The target was a large polyvalent protein-associated domain-containing protein from Eubacteriales, or possibly one domain of it: MEGMFLPVLSHFQNENIWIASDGKLRYQVSPVTVEKEDGTKEELLIGETWEGPWSREFSEIEAVEEFPMTDDGIEELRAWLILESMDINARPDKSLEENMARREAAIQARKDAENKEEEGN

The starting binder was a nanobody, numbered here sequentially along its chain: DVQLVESGGGSVQAGGSLRLSCAASGRTSGILIRAWFRQAPGKEREFVVAIVPSSGSTSYADSVKGRFTISVDNAKDTVYLQMNSLKPEDTAVYYCAAIVLDPDTNELYLYWGLGTQVTVSS

Predicted structure:
């Protein structure tokens, strides 16, 4: 049986990130606090997924979802990650050449995004 | 423990449609994912589609996207697979599956049905 391991709620309440894999799936779960317009704060979990084999900074992020920072939110996040894992792991394996090209493209895309932000200042 | 029973399989001409059902019984409250897999002769079992019953979120294998639709009736603990525009390569035994979280151990378990045959003639 394949399982989707996630740390307990207190891990994220302590502002820790979780980075893991499941076959071809790679994912990161990050705690985030967002201030609303009325001044109240909302604590969220941000899930990000992509197809391996590279780490996040060398990959195109394929899906991003927000979940409440609660026990129920972690279970919703777990279900979402299992669903993403089924999709990504159903894909054919890629060659080294294909994966190197994907890596180079992701690096260039992040450089382009950083330059755009600097120019917008 | 969860029991899964598929129904609705059969034979159909290419371009036709079939609707599969999978009823779950037993301890169904912990089910996180309902899914369909299939196994053609001489091939490994492959993913077809999954749904998160609580949110309605779905994921489809590329080979069936746009032709197959999964849905769930939570009141009956039943999932359906509507298969349209069927092709001979869709011929397989279709298995429903469920992923269940055991709240006591926080472990995931995968349960399988016995399967239903789908045959698509050219």
């Amino acid at each position: 049986m394949e399982g989707m391991f996630l740390p307990v709620l207190s891990h994220f309440q302590n502002e820790n990130i979780w980075i893991a894999s499941d076959g071809k799936l790679r994912y990161q779960v990050s705690p985030v606090t967002v201030e609303k317009e009325d001044g109240t704060k909302e604590e969220l979990l941000i899930g990000e997924t992509w197809e391996g084999p590279w780490s996040r900074e060398f990959s195109e992020i394929e899906a991003v979802e927000e979940f409440p920072m609660t026990d129920d939110g972690i279970e919703e996040l777990r279900a979402w990650l299992i669903l993403e894992s089924m999709d990504i792991n159903a894909r054919p394996d890629k060659s080294l050449e294909e994966n190197m090209a994907r890596r180079e493209a992701a690096i260039q895309a992040r450089k382009d995004a950083e330059n755009k932000e600097e120019e917008g200042n | 423990d969860v029991q899964l029973v598929e129904s609705g399989g059969g034979s159909v001409q290419a371009g036709g449609s079939l609707r599969l059902s999978c009823a779950a019984s037993g301890r169904t409250s912990g089910i996180l994912i309902r899914a369909w897999f299939r196994q053609a002769p001489g091939k490994e079992r492959e993913f077809v589609v999954a749904i998160v019953p609580s949110s309605g979120s779905t994921s489809y294998a590329d080979s069936v996207k746009g032709r197959f639709t999964i849905s769930v009736d939570n009141a009956k603990d039943t999932v359906y697979l509507q298969m349209n525009s069927l092709k001979p390569e869709d011929t397989a035994v279709y298995y429903c599956a469920a992923i269940v979280l055991d709240p006591d151990t926080n472990e995931l378990y995968l349960y399988w049905g016995l399967g239903t045959q789908v045959t698509v003639s050219s």

The site combined a helical stretch of the target, from E75 to A90, with its N-terminal loop. The binder's I33 and I99 rested against target I82 and M86, its V52 and S59 against L83, and its framework F47 against M86 and A90, while CDR3 reached the N-terminus. All structures and outcomes here are computed predictions, untested by experiment. Each design was compared with the reference, the best binder up to that point.

The first design carried L108I in CDR3, where the leucine lay against target G3, M4 and R78. With this mutation, predicted affinity fell sharply, and the starting binder remained the reference. The binder could not be placed reliably. Isoleucine is as large and greasy as leucine but branches next to the backbone, so shape probably mattered here.

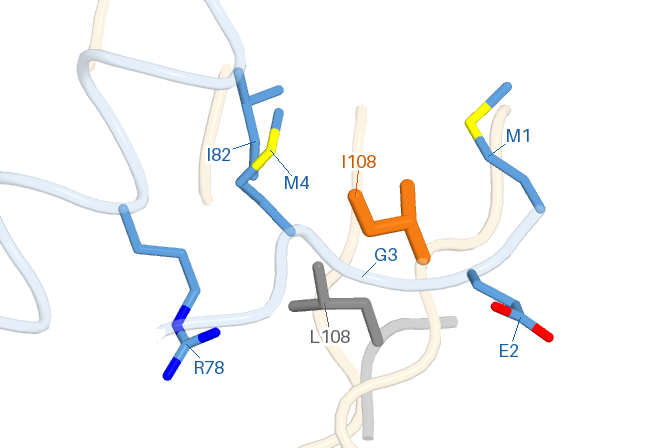
L108I is shown near target M1, G3, M4, R78 and I82, with the old side chain gray, the new one orange and target residues blue. The close-ups each come from a single predicted structure, whose polar contacts are dashed; the text goes by what most predictions agree on, which may be fewer bonds.

L108V shortened that same leucine between the target's N-terminal loop and R78. When it was applied, modelled binding weakened, and the mutation was dropped. Again the pose was uncertain. Valine shares isoleucine's early branch and has less reach, which suggested that the position needed leucine's particular outline.

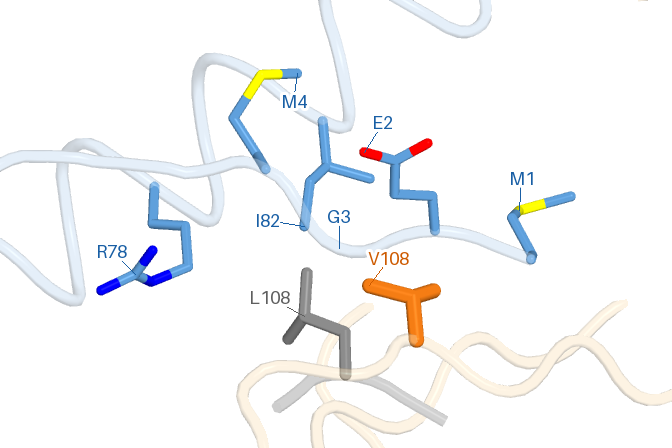
L108V is shown with target M1 to M4, R78 and I82.

L32Y+L101Y replaced a CDR1 leucine that grazed target R78 and I82 and a CDR3 leucine that grazed target E75. Relative to the reference, the pair made a poorer predicted binder and was discarded. No dependable pose emerged. The rings may have crowded the helix, though neither could be blamed individually.

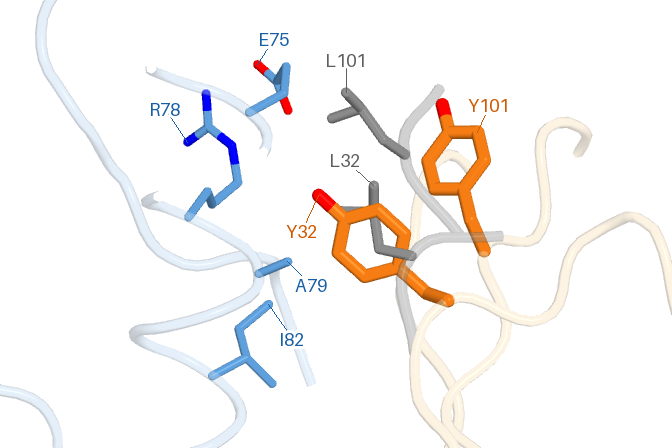
L32Y+L101Y is shown beside target E75, R78, A79 and I82.

I51F altered a CDR2 residue in marginal contact with target L83. Binding was evaluated computationally, and the mutation hurt it, so it was not kept. F51 made no consistent target contact and the binder shifted: its I33 lost target I82 and M86, while its A35 and F37 picked up L83 and M86, respectively. The bulky ring probably acted indirectly, by disturbing the nanobody's own packing.

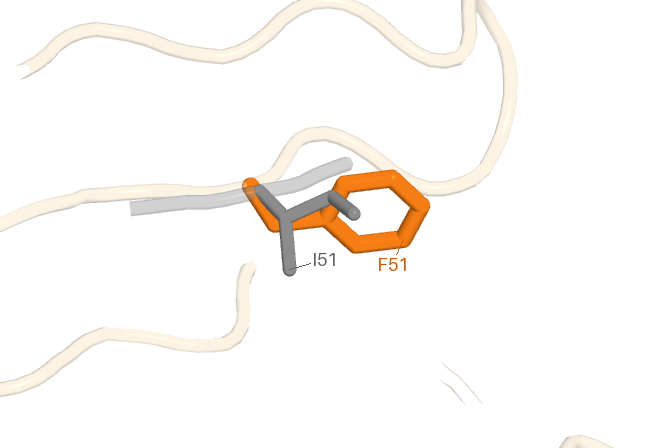
I51F is shown with the old binder superimposed on the new pose and no target residue near enough to draw.

L101I+P103K changed the CDR3 leucine skimming target E75 and a proline with no lasting target contact. The predicted outcome was an improvement, and this design became the reference. I101 settled against target R78 and K103 came within reach of target E75, although the binder's L108 lost G3. Isoleucine can cover arginine's aliphatic stem, and lysine complements glutamate's charge, but the credit could not be divided.

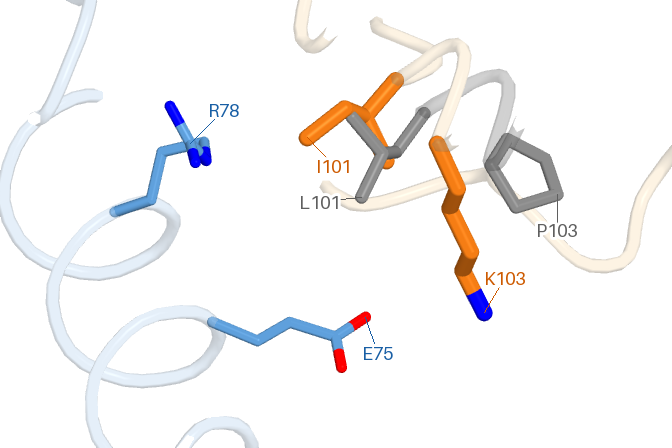
L101I+P103K is shown with target E75 and R78.

S57L enlarged a CDR2 serine that only brushed target L83. The mutation left the modelled interaction about as strong as before and was not adopted. Yet L57 reached target E65, F67 and W80, the binder's F37 met M86, and its S54 and S59 formed hydrogen bonds to target E76 and D87. The contacts do not explain why so much added surface brought no gain.

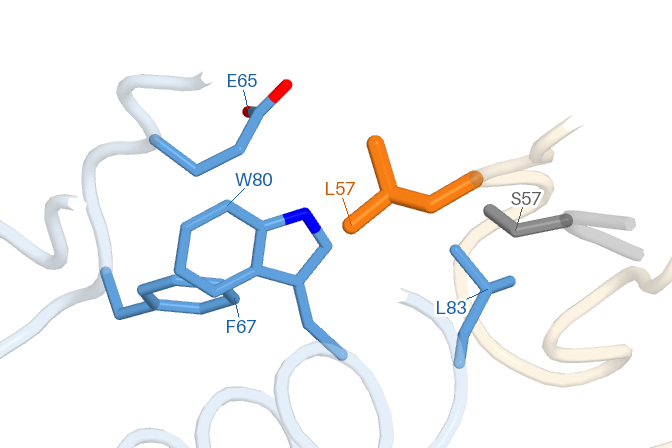
S57L is shown among target E65, F67, W80 and L83.

I51L+S57L combined that mutation with a change at the neighboring strand's isoleucine, both original residues lying at the fringe of target L83. With the pair in place, predicted affinity stayed roughly put, and so did the reference. L51 still grazed L83, and the added contacts matched those of S57L alone. Position 51 apparently accepted leucine more readily than an aromatic ring.

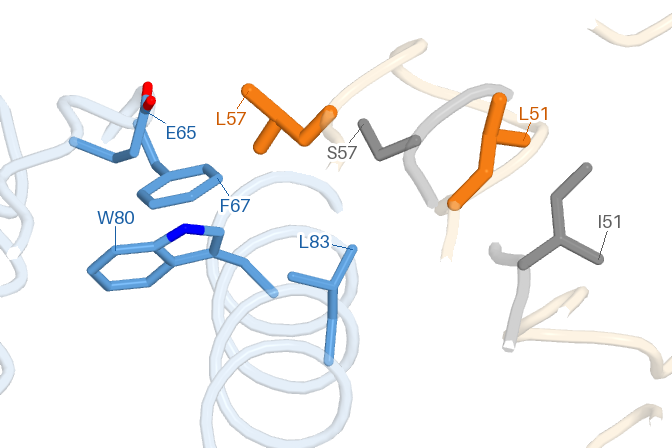
I51L+S57L is shown with target E65, F67, W80 and L83.

L32F+A50S changed the CDR1 leucine, which now lay against target E75 and R78, and a CDR2 alanine just touching target L83 and M86. When both were applied, modelled binding weakened greatly, and they were set aside. No trustworthy pose was found. A ring at 32 had now appeared in both pairs tried there, but a hydroxyl beside the target's hydrophobic patch could also have been costly.

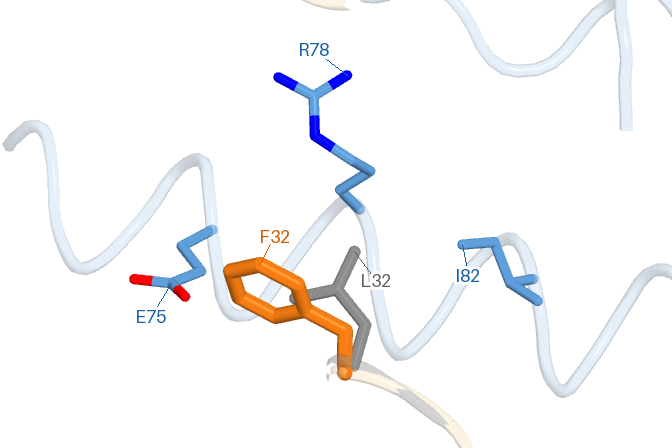
L32F is shown near target E75, R78 and I82, with the variant superimposed on the earlier design's pose.

L32A+S57A trimmed the leucine against target E75 and R78 and the serine at the edge of target L83. Against the reference, this made a weaker predicted binder, which was not pursued. A32 only grazed target A79, and A57 stayed marginal. The binder gained contacts from S59 to D87, I101 to I82 and K103 to E75, but these apparently did not compensate. Losing leucine's cover of the helix was the likelier cause, though it was not isolated.

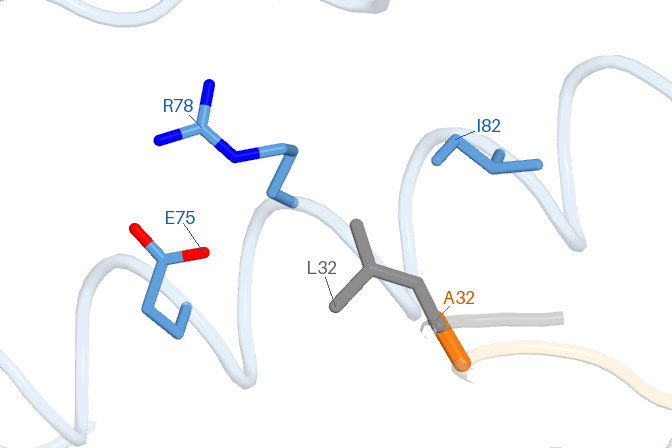
L32A is shown beside target E75, R78 and I82.

N106W replaced a CDR3 asparagine that lay against target F5 and hydrogen-bonded to target R78. In the calculation, the mutation hurt binding, so asparagine stayed. W106 made only glancing contact with R78 and lost F5. A compact polar amide seemed to bridge the target's loop and helix in a way the large indole could not.

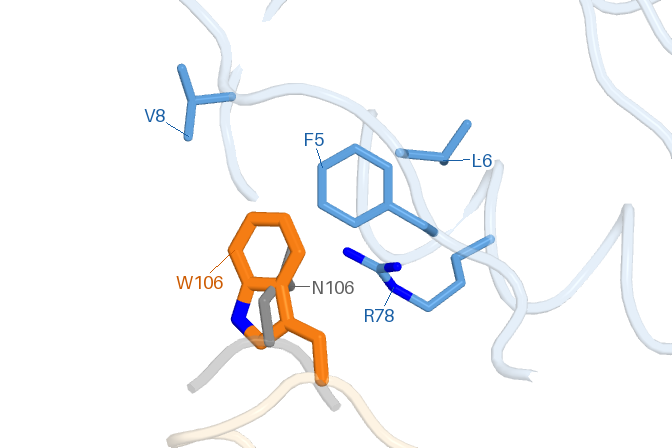
N106W is shown with target F5, L6, V8 and R78.

V52I added a carbon to a CDR2 valine resting on target A79 and L83. The outcome for predicted engagement was a gain, and the mutation joined the reference. I52 kept both partners, and the binder's L108 gained contact with target R78. The longer side chain probably filled this hydrophobic spot more snugly while preserving valine's branching.

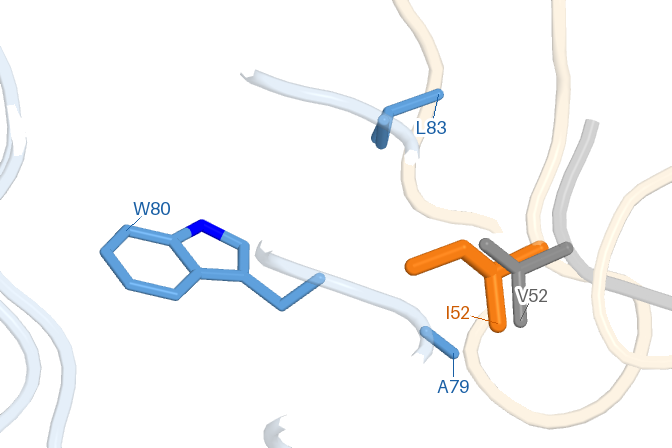
V52I is shown against target A79, W80 and L83.

I99L rearranged a CDR3 side chain that touched target M1, I82 and M86. This mutation greatly weakened the modelled interaction and was rejected. L99 held only I82. Although the binder's S59 gained a hydrogen bond to D87, its L32 lost E75, I101 lost R78, and K103 lost the salt bridge it had in the reference with target E75. Isoleucine's shape probably helped seat the whole loop.

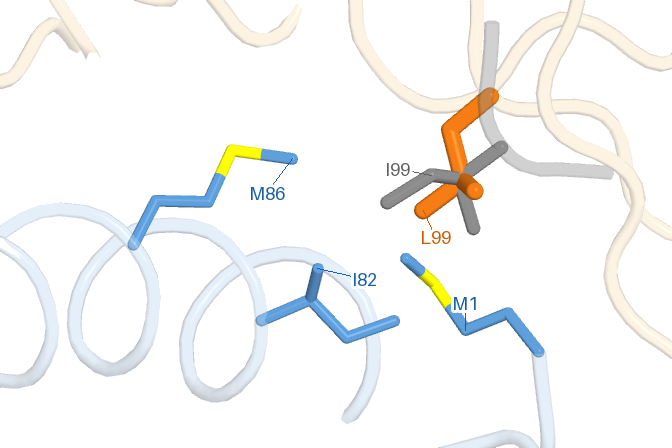
I99L is shown with target M1, I82 and M86.

I33D put a charge in CDR1, where isoleucine contacted target I82, L83 and M86. With this mutation, predicted affinity was about unchanged, and the reference stood. The binder shifted, bringing D33 against target A79 and L83 and its A35 and F37 onto L83, while its F47 lost M86 and I52 lost A79. Burying a carboxylate is normally costly, so the tolerance may have depended on this different pose.

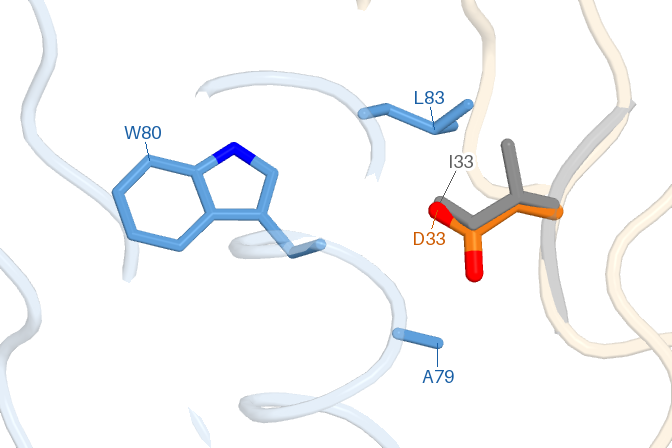
I33D is shown near target A79, W80 and L83, with the old binder superimposed on the new pose.

L110E introduced an acid in CDR3, at a leucine that by now scarcely reached target M1. Once it was applied, modelled binding strengthened, and the design became the reference. E110 made fuller contact with M1. Its stem could lie along the methionine with the carboxylate in solvent or near the positive N-terminus, though no salt bridge was identified.

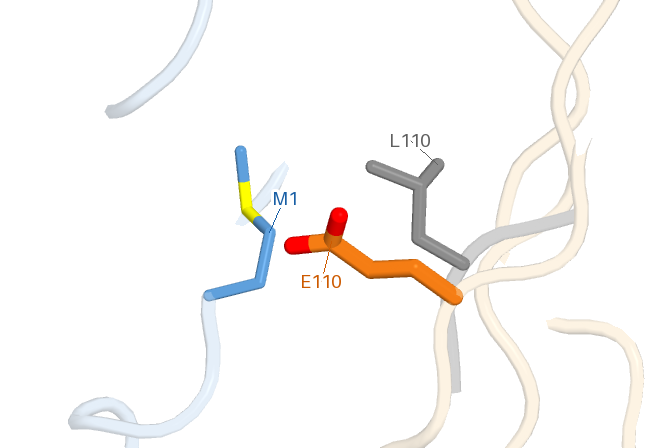
L110E is shown beside target M1.

I33M offered a longer, flexible side chain in place of the isoleucine against target I82, L83 and M86. Compared with the reference, it made a far poorer predicted binder and was abandoned. The model found no convincing placement. Since aspartate had been tolerated with a shift, hydrophobicity alone could not explain this position; methionine may simply have been too long.

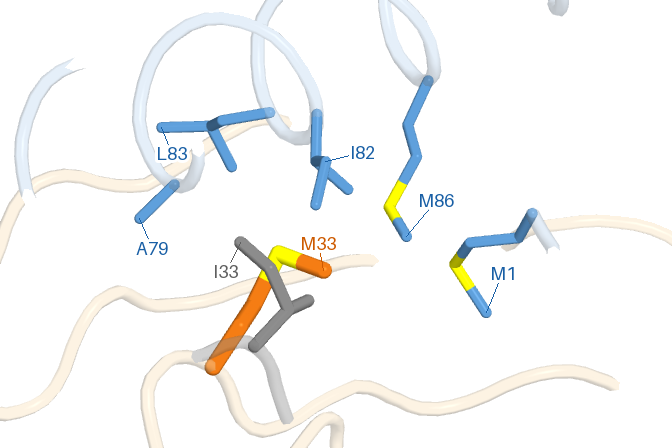
I33M is shown with target M1, A79, I82, L83 and M86.

I52L+L108T changed the CDR2 isoleucine, now against target A79, W80 and L83, and the CDR3 leucine, now against target M1, M4 and I82. Evaluated in the model, the pair hurt binding badly and was not retained. L52 kept its partners, whereas T108 traded its packing for hydrogen bonds to the backbone of M1. Despite some gains elsewhere, the binder's L32 lost R78, A35 lost M86 and I99 lost I82. Earlier results made position 108 the main suspect, without clearing I52L.

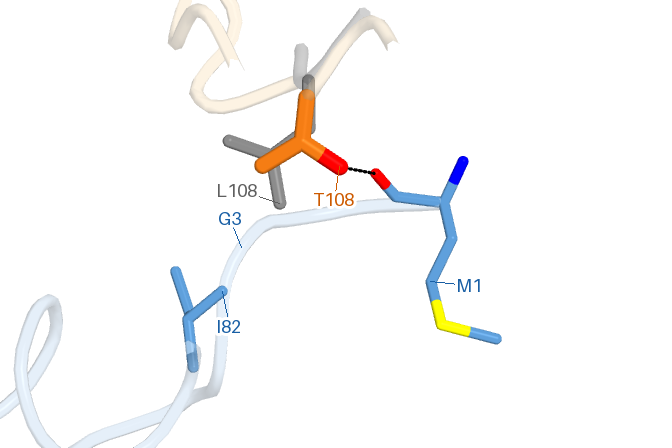
L108T is shown near target M1, G3 and I82, with the old binder superimposed on the new pose.

I101V+L108F shortened the isoleucine on target R78 and enlarged the leucine on target M1, M4 and I82. The predicted outcome was a large loss, leaving the reference in place. V101 merely brushed target E75, while F108 contacted target G3, M4, R78 and I82. The binder's L32 lost R78, and its N106 lost a hydrogen bond to the backbone of target L6. The ring may have displaced its neighbors, the valine may have fallen short, or both.

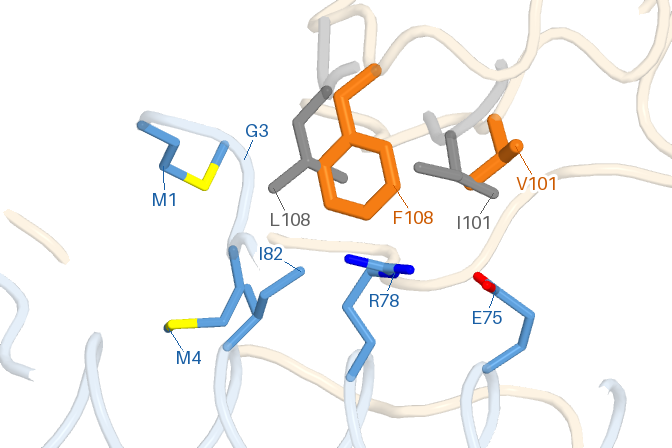
I101V+L108F is shown with target M1, G3, M4, E75, R78 and I82.

S57K+L108V changed the serine bordering target L83 and the leucine against target M1, M4 and I82. Together they weakened the modelled interaction severely and were not carried forward. K57 reached target F67 and W80 and formed a salt bridge with E65, but V108 kept only M1, adding a backbone hydrogen bond. As with I52L+L108T, the binder's L32, A35 and I99 lost contacts along the helix. L108V had been unfavorable alone, so it probably contributed here too.

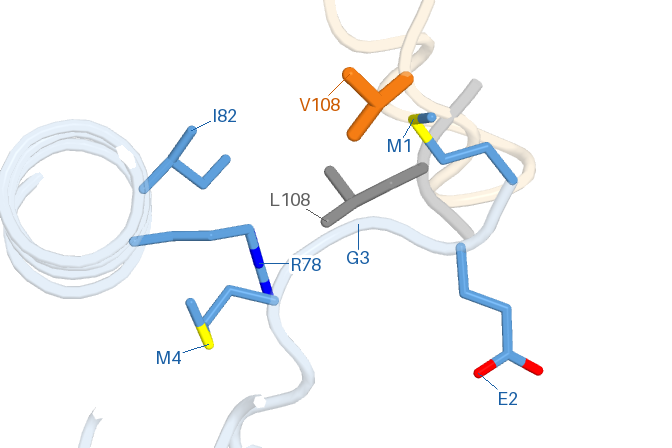
L108V is shown among target M1 to M4, R78 and I82.

The best design overall carried V52I+L101I+P103K+L110E and was predicted, with a confidently modelled interface, to bind far better than the start: DVQLVESGGGSVQAGGSLRLSCAASGRTSGILIRAWFRQAPGKEREFVVAIIPSSGSTSYADSVKGRFTISVDNAKDTVYLQMNSLKPEDTAVYYCAAIVIDKDTNELYEYWGLGTQVTVSS

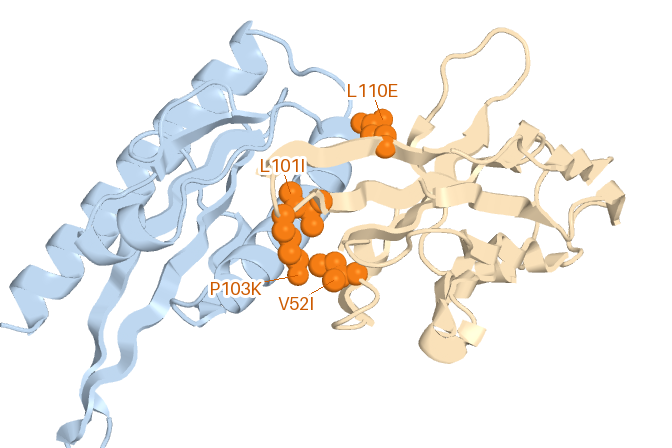
The whole final complex is shown with the target pale blue, the binder pale orange and the side chains that differ from the start as orange spheres.

For this target, the predictions favored closely fitted hydrophobic side chains over the helix at A79, W80, I82, L83 and M86. On the binder, that meant isoleucines at 33, 52 and 99, supported by A35 and F47, with leucine at 108 linking target I82 to M1 and M4. Around target E75 and R78, they favored the binder's L32 and the pairing of I101 with K103, whose charge met E75. Polar binder residues suited the margins: N106 bonded to target R78 and the L6 backbone, S59 bonded to D87, and E110 lay against M1.

The predictions argued against replacing the binder's L108, against leucine at 99 or methionine at 33, and against aromatic rings at 51 and 106. Rings at 32 and 101 also fared poorly, though only in combinations. Extending position 57 toward target E65, F67 and W80 added contacts without a predicted benefit, so the fit of each side chain appeared to matter more than the area it covered.